The target was a Toprim domain-containing protein: MEFRRVLIVEGASDRQRLQKVLAEQVEIICTNGTVSPYRIEEMLMPYEDCELFVFFDADESGEKIRTLFKRAYPEAIHLYTERVYKQVETTPYRVLASILLAENFEIHPEFLL

The starting nanobody, numbered sequentially like the target, was: EVQLVESGGGLVQPGGSLTLSCAASGFTFSSFVMAWYRQAPGKKRELVAGISPGGVTVYMDSVKGRFTISRDNAKNSVYLQMNSLRAEDTAVYYCAADSARGRGGYELTEYWGQGTLVTVSS

Structure prediction before any mutation:
């Protein structure tokens, strides 16, 4: 009932990295390479009333998945790492913390150093 | 252009209180994460407190319960209320702004003020 926000990432490594920075419980869903609109819709059906945040890699694979989300879930909020870091998994913790805090997620302050 | 101007630093006795202010201009203040950092002589700059556009706050453990960060988006200002001050709080305090740029693409922006000195001494 109180679950309002869902993060969507490409894989478990991305989820694990974000979980380390977050100081609150947030549902994080992995697409695991799925680019099928049907399977994405099926995966997200339980979360139809949630605010969706998509956080994919800065590469061609990530952009393909973003295109599907822009079409199917136009209200979803798209978060970006910097191109120099390429992947969410390889983004410095300080950068992840800044991005998440800017969207009003609670984060562990030690990652803002 | 972009300016962050701190004020309110000074000399205060242990146990005393002080309010720091930071006036911002040249950017869309309401969409930025704002923070206070401090640097004591011989130490690295450290985060003191941060506040998101929507008012989510973070504090280092050493200041939790004693310091309060707040923002006034109408005045483009961020504040640090410092209570129960200790000698170890002596430092130059810096206002900082980070862009809320995760939505806007692949860039981050960071701005810094010049600092204001806080001395806690008998």
């Amino acid at each position: 009932m109180e679950f309002r926000r869902v993060l969507i990432v490409e894989g478990a490594s991305d989820r694990q990295r974000l979980q380390k920075v977050l100081a609150e419980q947030v549902e994080i869903i992995c697409t695991n390479g799925t680019v099928s609109p049907y399977r994405i819709e099926e995966m997200l059906m339980p979360y139809e009333d949630c605010e969706l945040f998509v956080f994919f890699d800065a590469d061609e694979s990530g952009e393909k998945i973003r295109t599907l989300f822009k079409r199917a879930y136009p209200e979803a909020i798209h978060l970006y790492t910097e191109r120099v870091y390429k992947q969410v998994e390889t983004t410095p913790y300080r950068v992840l913390a800044s991005i998440l805090l800017a969207e009003n997620f609670e984060i562990h302050p030690e990652f803002l150093l | 252009e972009v300016q962050l101007v701190e004020s309110g630093g000074g000399l205060v006795q242990p146990g005393g209180s002080l309010t720091l202010s930071c006036a911002a201009s040249g950017f869309t203040f309401s969409s930025f994460v704002m923070a206070w950092y401090r640097q004591a002589p011989g130490k690295k700059r450290e985060l003191v407190a941060g506040i998101s556009p929507g008012g989510v706050t973070v504090y280092m453990d050493s200041v939790k319960g004693r310091f309060t960060i707040s923002r006034d988006n109408a005045k483009n200002s961020v504040y640090l209320q410092m209570n129960s001050l200790r000698a170890e709080d002596t430092a130059v305090y810096y206002c900082a702004a980070d862009s809320a740029r995760g939505r806007g693409g692949y860039e981050l922006t960071e701005y810094w003020g010049q600092g204001t000195l806080v001395t806690v001494s008998s």

All structures and binding effects described here were predicted by computation, and none was measured.

The first round made Val56→Gly in the binder's CDR2, where valine had rested against target Leu101, Asn104 and Glu106. The predicted consequence was greatly weakened binding, and the starting design remained the current lead. The variant could not be placed reliably, suggesting that the valine's nonpolar surface helped to seat the loop.

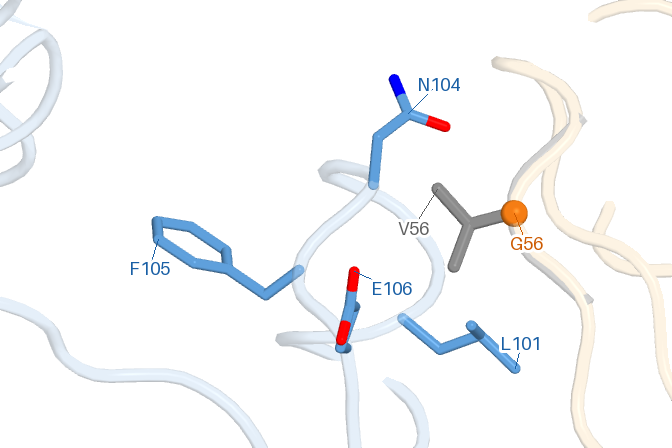
Val56→Gly is overlaid on the earlier pose, with the old side chain gray, the new residue orange and target Leu101, Asn104, Phe105 and Glu106 blue. The close-ups each come from a single predicted structure, whose polar contacts are dashed; the description keeps to bonds found in a majority of the models.

Val33→Gly removed a CDR1 side chain that lay against target Leu101 and Ala102. In the modelled complex, this variant bound far less favorably than the current lead. No dependable pose emerged; glycine probably left this hydrophobic patch of helix uncovered.

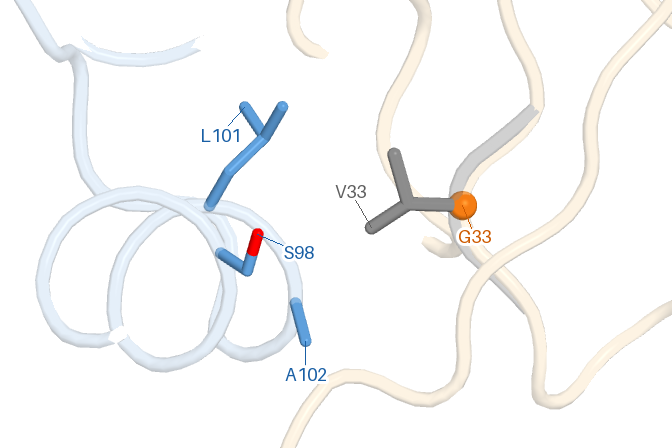
Val33→Gly is overlaid on the earlier pose beside target Ser98, Leu101 and Ala102.

Ser52→Gly altered a CDR2 serine that contacted target Leu101 and hydrogen-bonded to target Asn104. The variant was predicted to be a worse binder. Glycine only grazed both residues, and the missing hydroxyl bond was the likely cost.

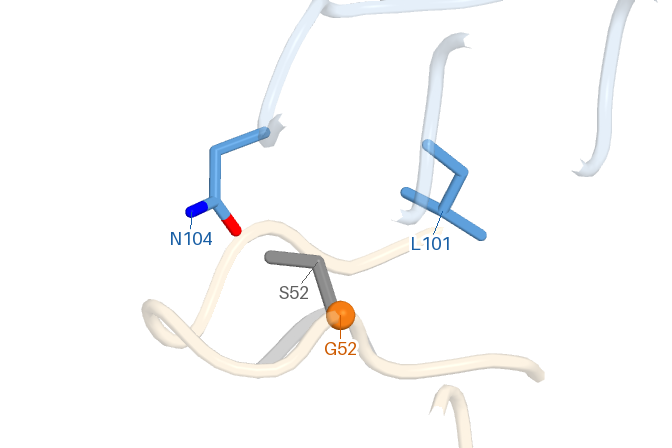
Ser52→Gly is shown with target Leu101 and Asn104.

In CDR3, Arg103→Gly removed an arginine that leaned on target Ile77 and formed a salt bridge with target Glu103. The mutation made little difference to computed binding and was not kept. Glycine had no lasting contact, and the backbone hydrogen bond between binder Gly102 and target Tyr80 also disappeared. These interactions perhaps barely repaid the cost of immobilizing a long, well-hydrated side chain.

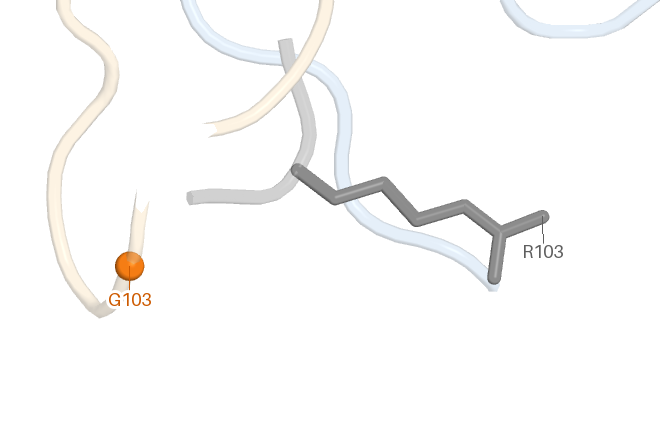
Arg103→Gly is shown with the earlier binder overlaid on the new pose.

Glu107→Pro replaced a CDR3 residue that only brushed target Glu82. Predicted binding strength rose, and the variant became the current lead. Proline touched Glu82 just as lightly, but binder Asp98 gained a salt bridge to target Arg94, while binder Tyr106 lost its contacts with target Ala58, Glu63 and Tyr80. Proline may have restrained the loop in a useful shape, and removing a negative charge near Glu82 may also have helped.

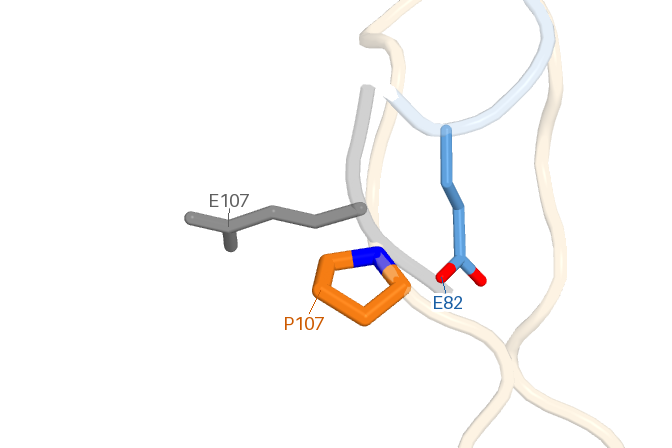
Glu107→Pro is shown with target Glu82.

The next round combined Pro53→Arg, Asp98→Glu and Arg103→His. On the target, the CDR2 proline had touched Ala102, the aspartate had bonded to Arg94 and Ser98, and the arginine had engaged Ile77 and Glu103. With these mutations, the nanobody was expected to bind far worse. Its Arg53 bonded to target Glu103 and the Ala102 backbone, its Glu98 kept both partners, and its His103 grazed target Tyr80. However, hydrogen bonds from binder Tyr37 to target Leu112 and from binder Leu108 to target Glu82 were lost. Poorer overall seating may have outweighed the new bonds, though no single mutation could be blamed.

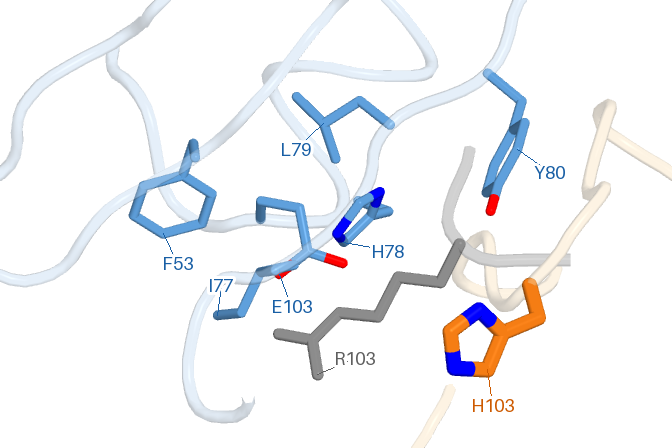
Arg103→His is shown with target residues including Ile77, Tyr80 and Glu103.

Ser52→Arg, Arg103→Ser and Glu110→Tyr together replaced the hydrogen-bond partner of target Asn104 and salt-bridge partners of target Glu103 and Arg94, respectively. The computed result was much weaker binding. Without a reliable pose the cause stayed uncertain, although arginine may have been too bulky for the serine's site.

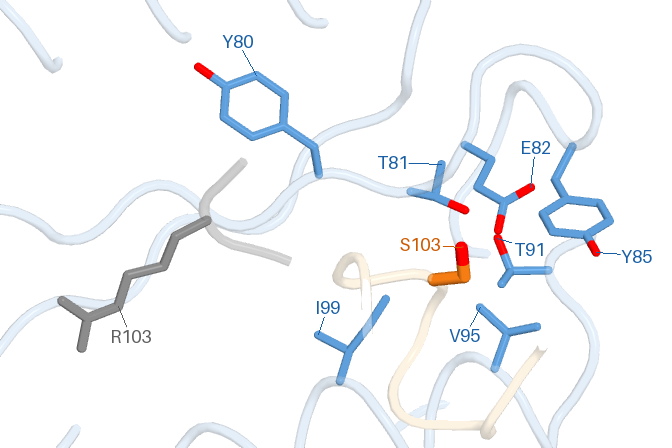
Arg103→Ser is overlaid on the earlier pose, with target residues including Tyr80, Glu82 and Val95.

Tyr106→Gly removed a CDR3 ring that by now only skimmed target Glu82. The modelled variant bound about as favorably as the current lead, which was retained. Glycine kept the same faint contact, implying that the ring contributed little.

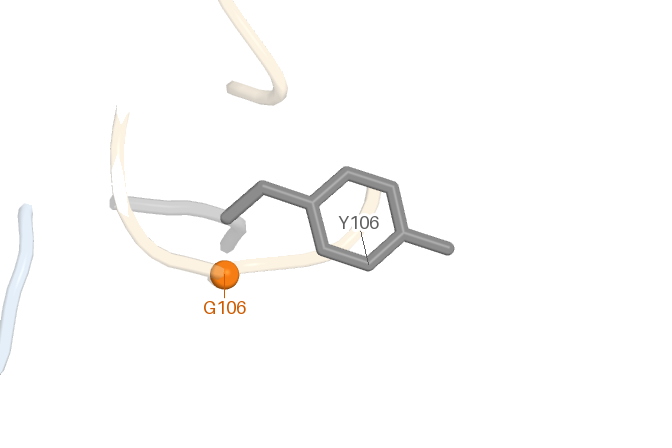
The binder is shown around Tyr106→Gly.

Gly104→Thr added a side chain at a CDR3 position with no persistent target contact. This was predicted to be a better binder and became the current lead, carrying Pro107 with it. Threonine only grazed target Tyr80, but binder Leu108 now settled against target Ser98. The benefit was plausibly indirect, since a branched residue restricts the backbone more than glycine does.

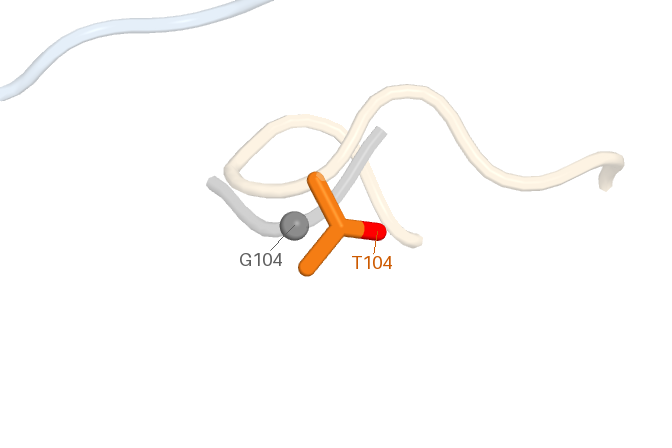
The binder is shown around Gly104→Thr.

Val56→Ala shortened the side chain lying across target Leu101, Asn104 and Glu106. The mutation made predicted binding far worse. Alanine reached only Asn104, while binder Ser52 lost its close fit against that residue and binder Met60 parted from target Pro109. As with glycine, the side chain seemed too small to fill the site.

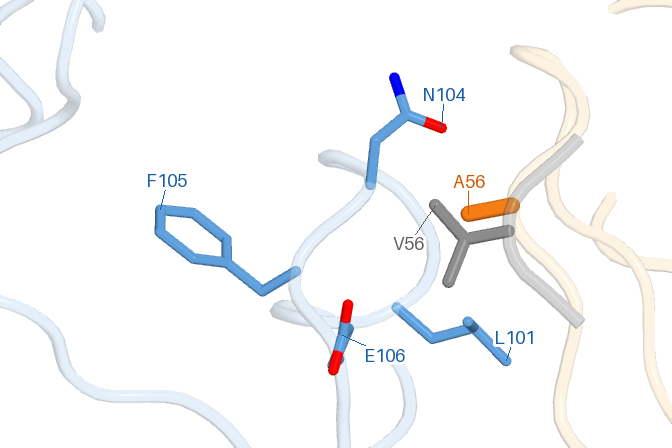
Val56→Ala is shown with target Leu101, Asn104, Phe105 and Glu106.

Tyr106→Gly was then repeated in the design carrying Thr104, where the tyrosine still made only glancing contact with target Glu82. Computed binding strength seemed level with that of the current lead, and tyrosine was kept. Glycine again brushed Glu82, supporting the view that the ring was dispensable.

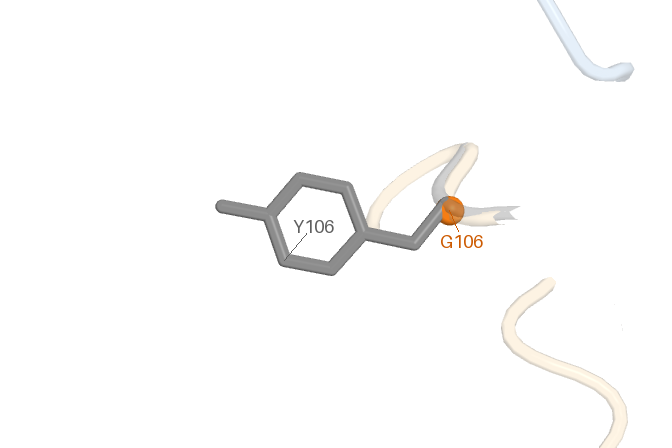
Tyr106→Gly is shown in close-up.

Ser52→Met, Gly102→Ala and Arg103→Gln changed residues that had bonded to target Asn104, the Tyr80 backbone and Glu103, respectively. So altered, the nanobody was expected to bind far worse. No trustworthy pose was found. Methionine is larger than serine and lacks its hydroxyl, making it a plausible but unisolated cause.

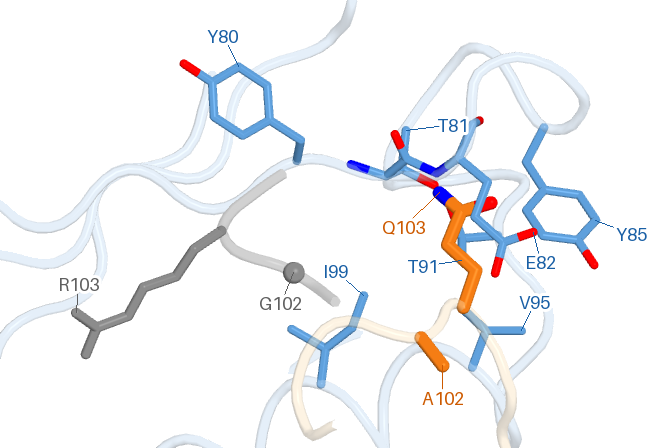
Arg103→Gln and Gly102→Ala are overlaid on the earlier pose, with target residues including Tyr80, Glu82 and Ile99.

Gly102→Gln was tried alone, at the position whose backbone paired with that of target Tyr80. The predicted consequence was essentially preserved binding, and the current lead stood. Glutamine kept that bond, contacted target Leu79, Ile99 and Ala102, and hydrogen-bonded to target Glu103. Losses elsewhere may have cancelled these gains: binder Asp98 gave up its bridge to target Arg94, and binder Met60 and Arg103 no longer nestled against target Pro109 and Glu103, respectively.

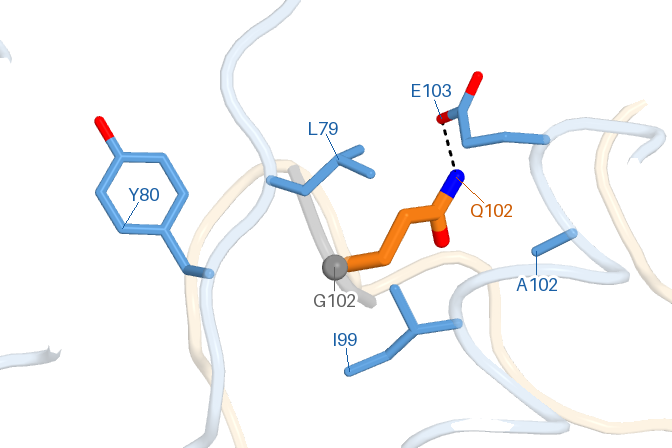
Gly102→Gln is shown with target Leu79, Tyr80, Ile99, Ala102 and Glu103.

Leu108→Met exchanged a CDR3 residue that rested on target Ser98 and bonded through its backbone to target Glu82. In the model, the variant bound about as favorably as the current lead and was not adopted. Methionine kept the backbone bond and lay against target Arg94 instead, apparently an even trade between similarly sized nonpolar side chains.

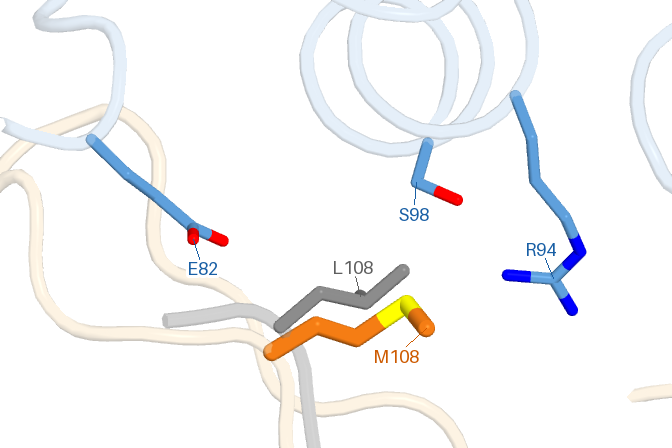
Leu108→Met is shown with target Glu82, Arg94 and Ser98.

Val58→Ser was combined with Arg103→Gly and the reversion Pro107→Glu. On the target, the CDR2 valine had covered Ile107 and Pro109, the arginine had met Ile77 and Glu103, and the proline had grazed Glu82. The variant was predicted to be a far worse binder and could not be positioned with confidence. It undid an earlier gain and put a polar group at a hydrophobic contact, either of which could have contributed.

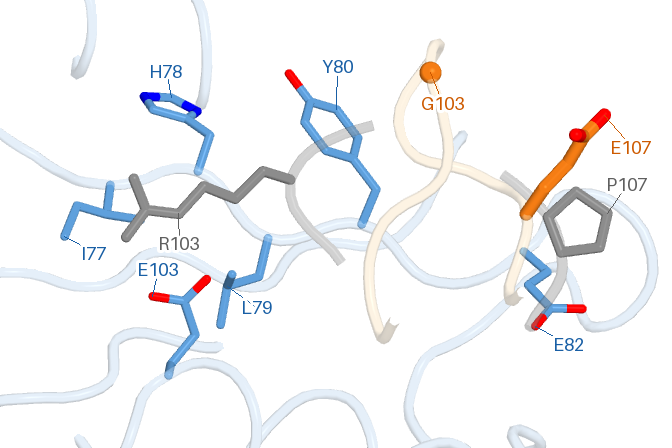
Arg103→Gly and Pro107→Glu are overlaid on the earlier pose, with target residues including Ile77, Glu82 and Glu103.

Pro53→Tyr, Val56→Tyr and Arg103→Val followed. The proline had touched target Ala102, the valine target Leu101, Asn104 and Glu106, and the arginine target Ile77 and Glu103. Together the mutations made computed binding far worse. The pose was uncertain, but two aromatic rings may have crowded the closely fitted CDR2.

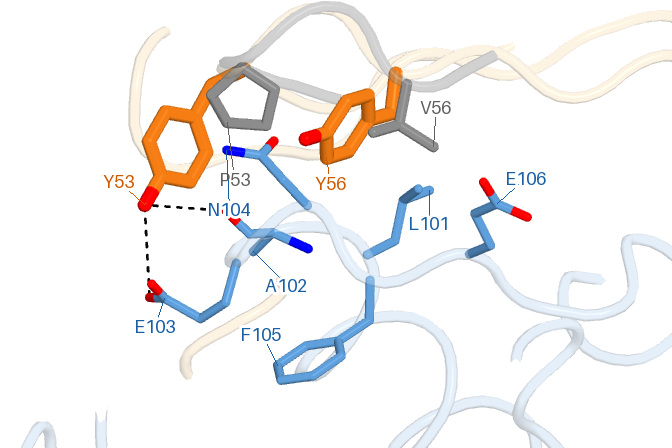
Val56→Tyr and Pro53→Tyr are shown with target Leu101 through Glu106.

Asp98→Ile, Arg101→Gly and Leu108→Met were made together in CDR3. The aspartate had bonded to target Arg94 and Ser98, the arginine had lacked a stable partner, and the leucine had met target Glu82 and Ser98. Predicted binding strength was higher, and this variant became the current lead. Binder Ile98 and Gly101 only brushed target Ser98 and Tyr80, respectively, while Met108 kept its backbone bond and lay against target Val95. Binder Tyr37 gained a hydrogen bond to target Arg94, and binder Val58 and Ala100 reached target Leu101 and Ile99, respectively. A closer fit along the helix may have outweighed the lost salt bridge. Leu108→Met alone had been neutral, so the gain probably required at least one of its companions.

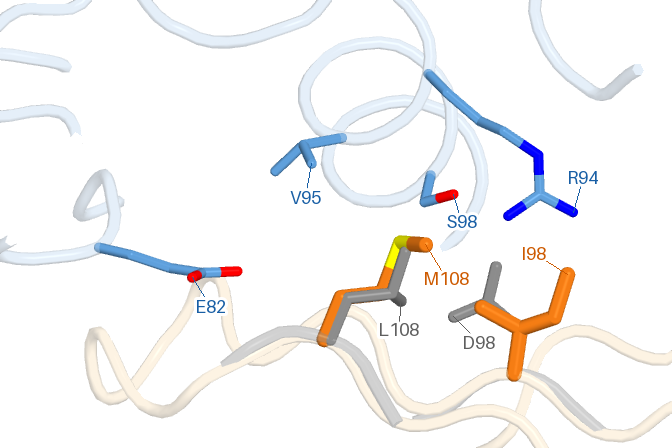
Leu108→Met and Asp98→Ile are shown with target Glu82, Arg94, Val95 and Ser98.

Another round joined Ser52→Glu, Gly54→Ala and Gly105→Thr. The serine and the backbone of binder Gly54 had both hydrogen-bonded to target Asn104, while binder Gly105 had skimmed target Tyr80 through Arg83. With these mutations, the nanobody was expected to bind far worse. The pose shifted: its Glu52 met target Pro109 and approached the negatively charged target Glu106, its Ala54 touched that same glutamate, and its Thr105 found no steady partner. Binder Val33 lost target Leu101 and Ala102, and binder Tyr37 lost its bond to target Arg94. Charge repulsion and added bulk probably unseated CDR2, although their effects were not separated.

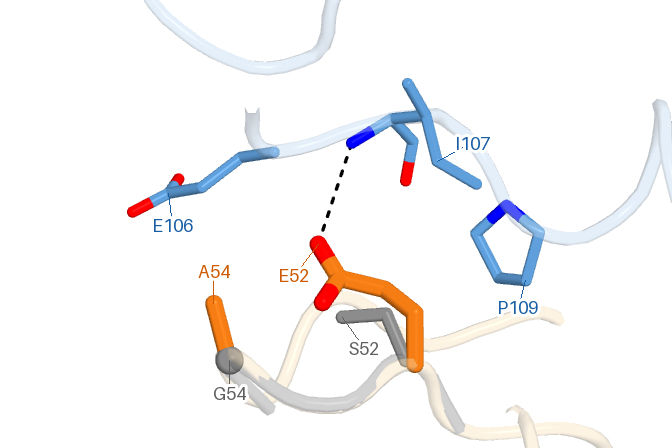
Ser52→Glu and Gly54→Ala are shown with target Glu106, Ile107 and Pro109, the earlier binder overlaid on the new pose.

The best design overall carried Asp98→Ile, Arg101→Gly, Gly104→Thr, Glu107→Pro and Leu108→Met, and was predicted to bind far better than the start, with a confidently modelled interface. Its sequence was: EVQLVESGGGLVQPGGSLTLSCAASGFTFSSFVMAWYRQAPGKKRELVAGISPGGVTVYMDSVKGRFTISRDNAKNSVYLQMNSLRAEDTAVYYCAAISAGGRTGYPMTEYWGQGTLVTVSS

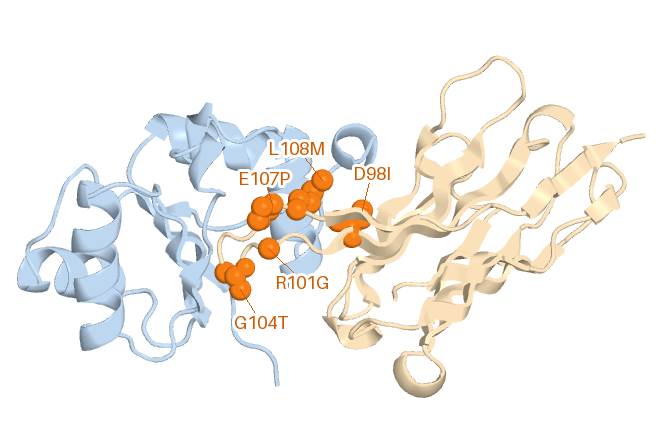
The final complex is shown with the target pale blue, the binder pale orange and the mutated side chains as orange spheres.

The predictions favored a binder that met target Leu101, Ala102 and Asn104 with compact, closely fitting residues: nonpolar valines at binder positions 33 and 56, and a small hydrogen-bonding serine at 52. Binder Pro53, Gly54 and Val58 completed this surface, though they were mutated only in combinations. Framework Tyr37, Leu47 and Met60, never varied, covered target Pro109 and Leu112, and binder Tyr37 and Glu110 supplied polar partners for target Arg94.

All the predicted gains came from CDR3 mutations, apparently through loop shape and fit. The favored loop had proline at 107, threonine at 104, and Ile98, Gly101 and Met108 as a set, and it kept backbone bonds to target Tyr80 and Glu82. The side chains of binder Arg103 and Tyr106 were each dispensable when removed alone, and extra contacts from position 102 brought no net benefit. The predictions argued against trimming binder residues 33, 52 or 56, and against combinations that put bulky or charged residues into CDR2 or a polar one at position 58.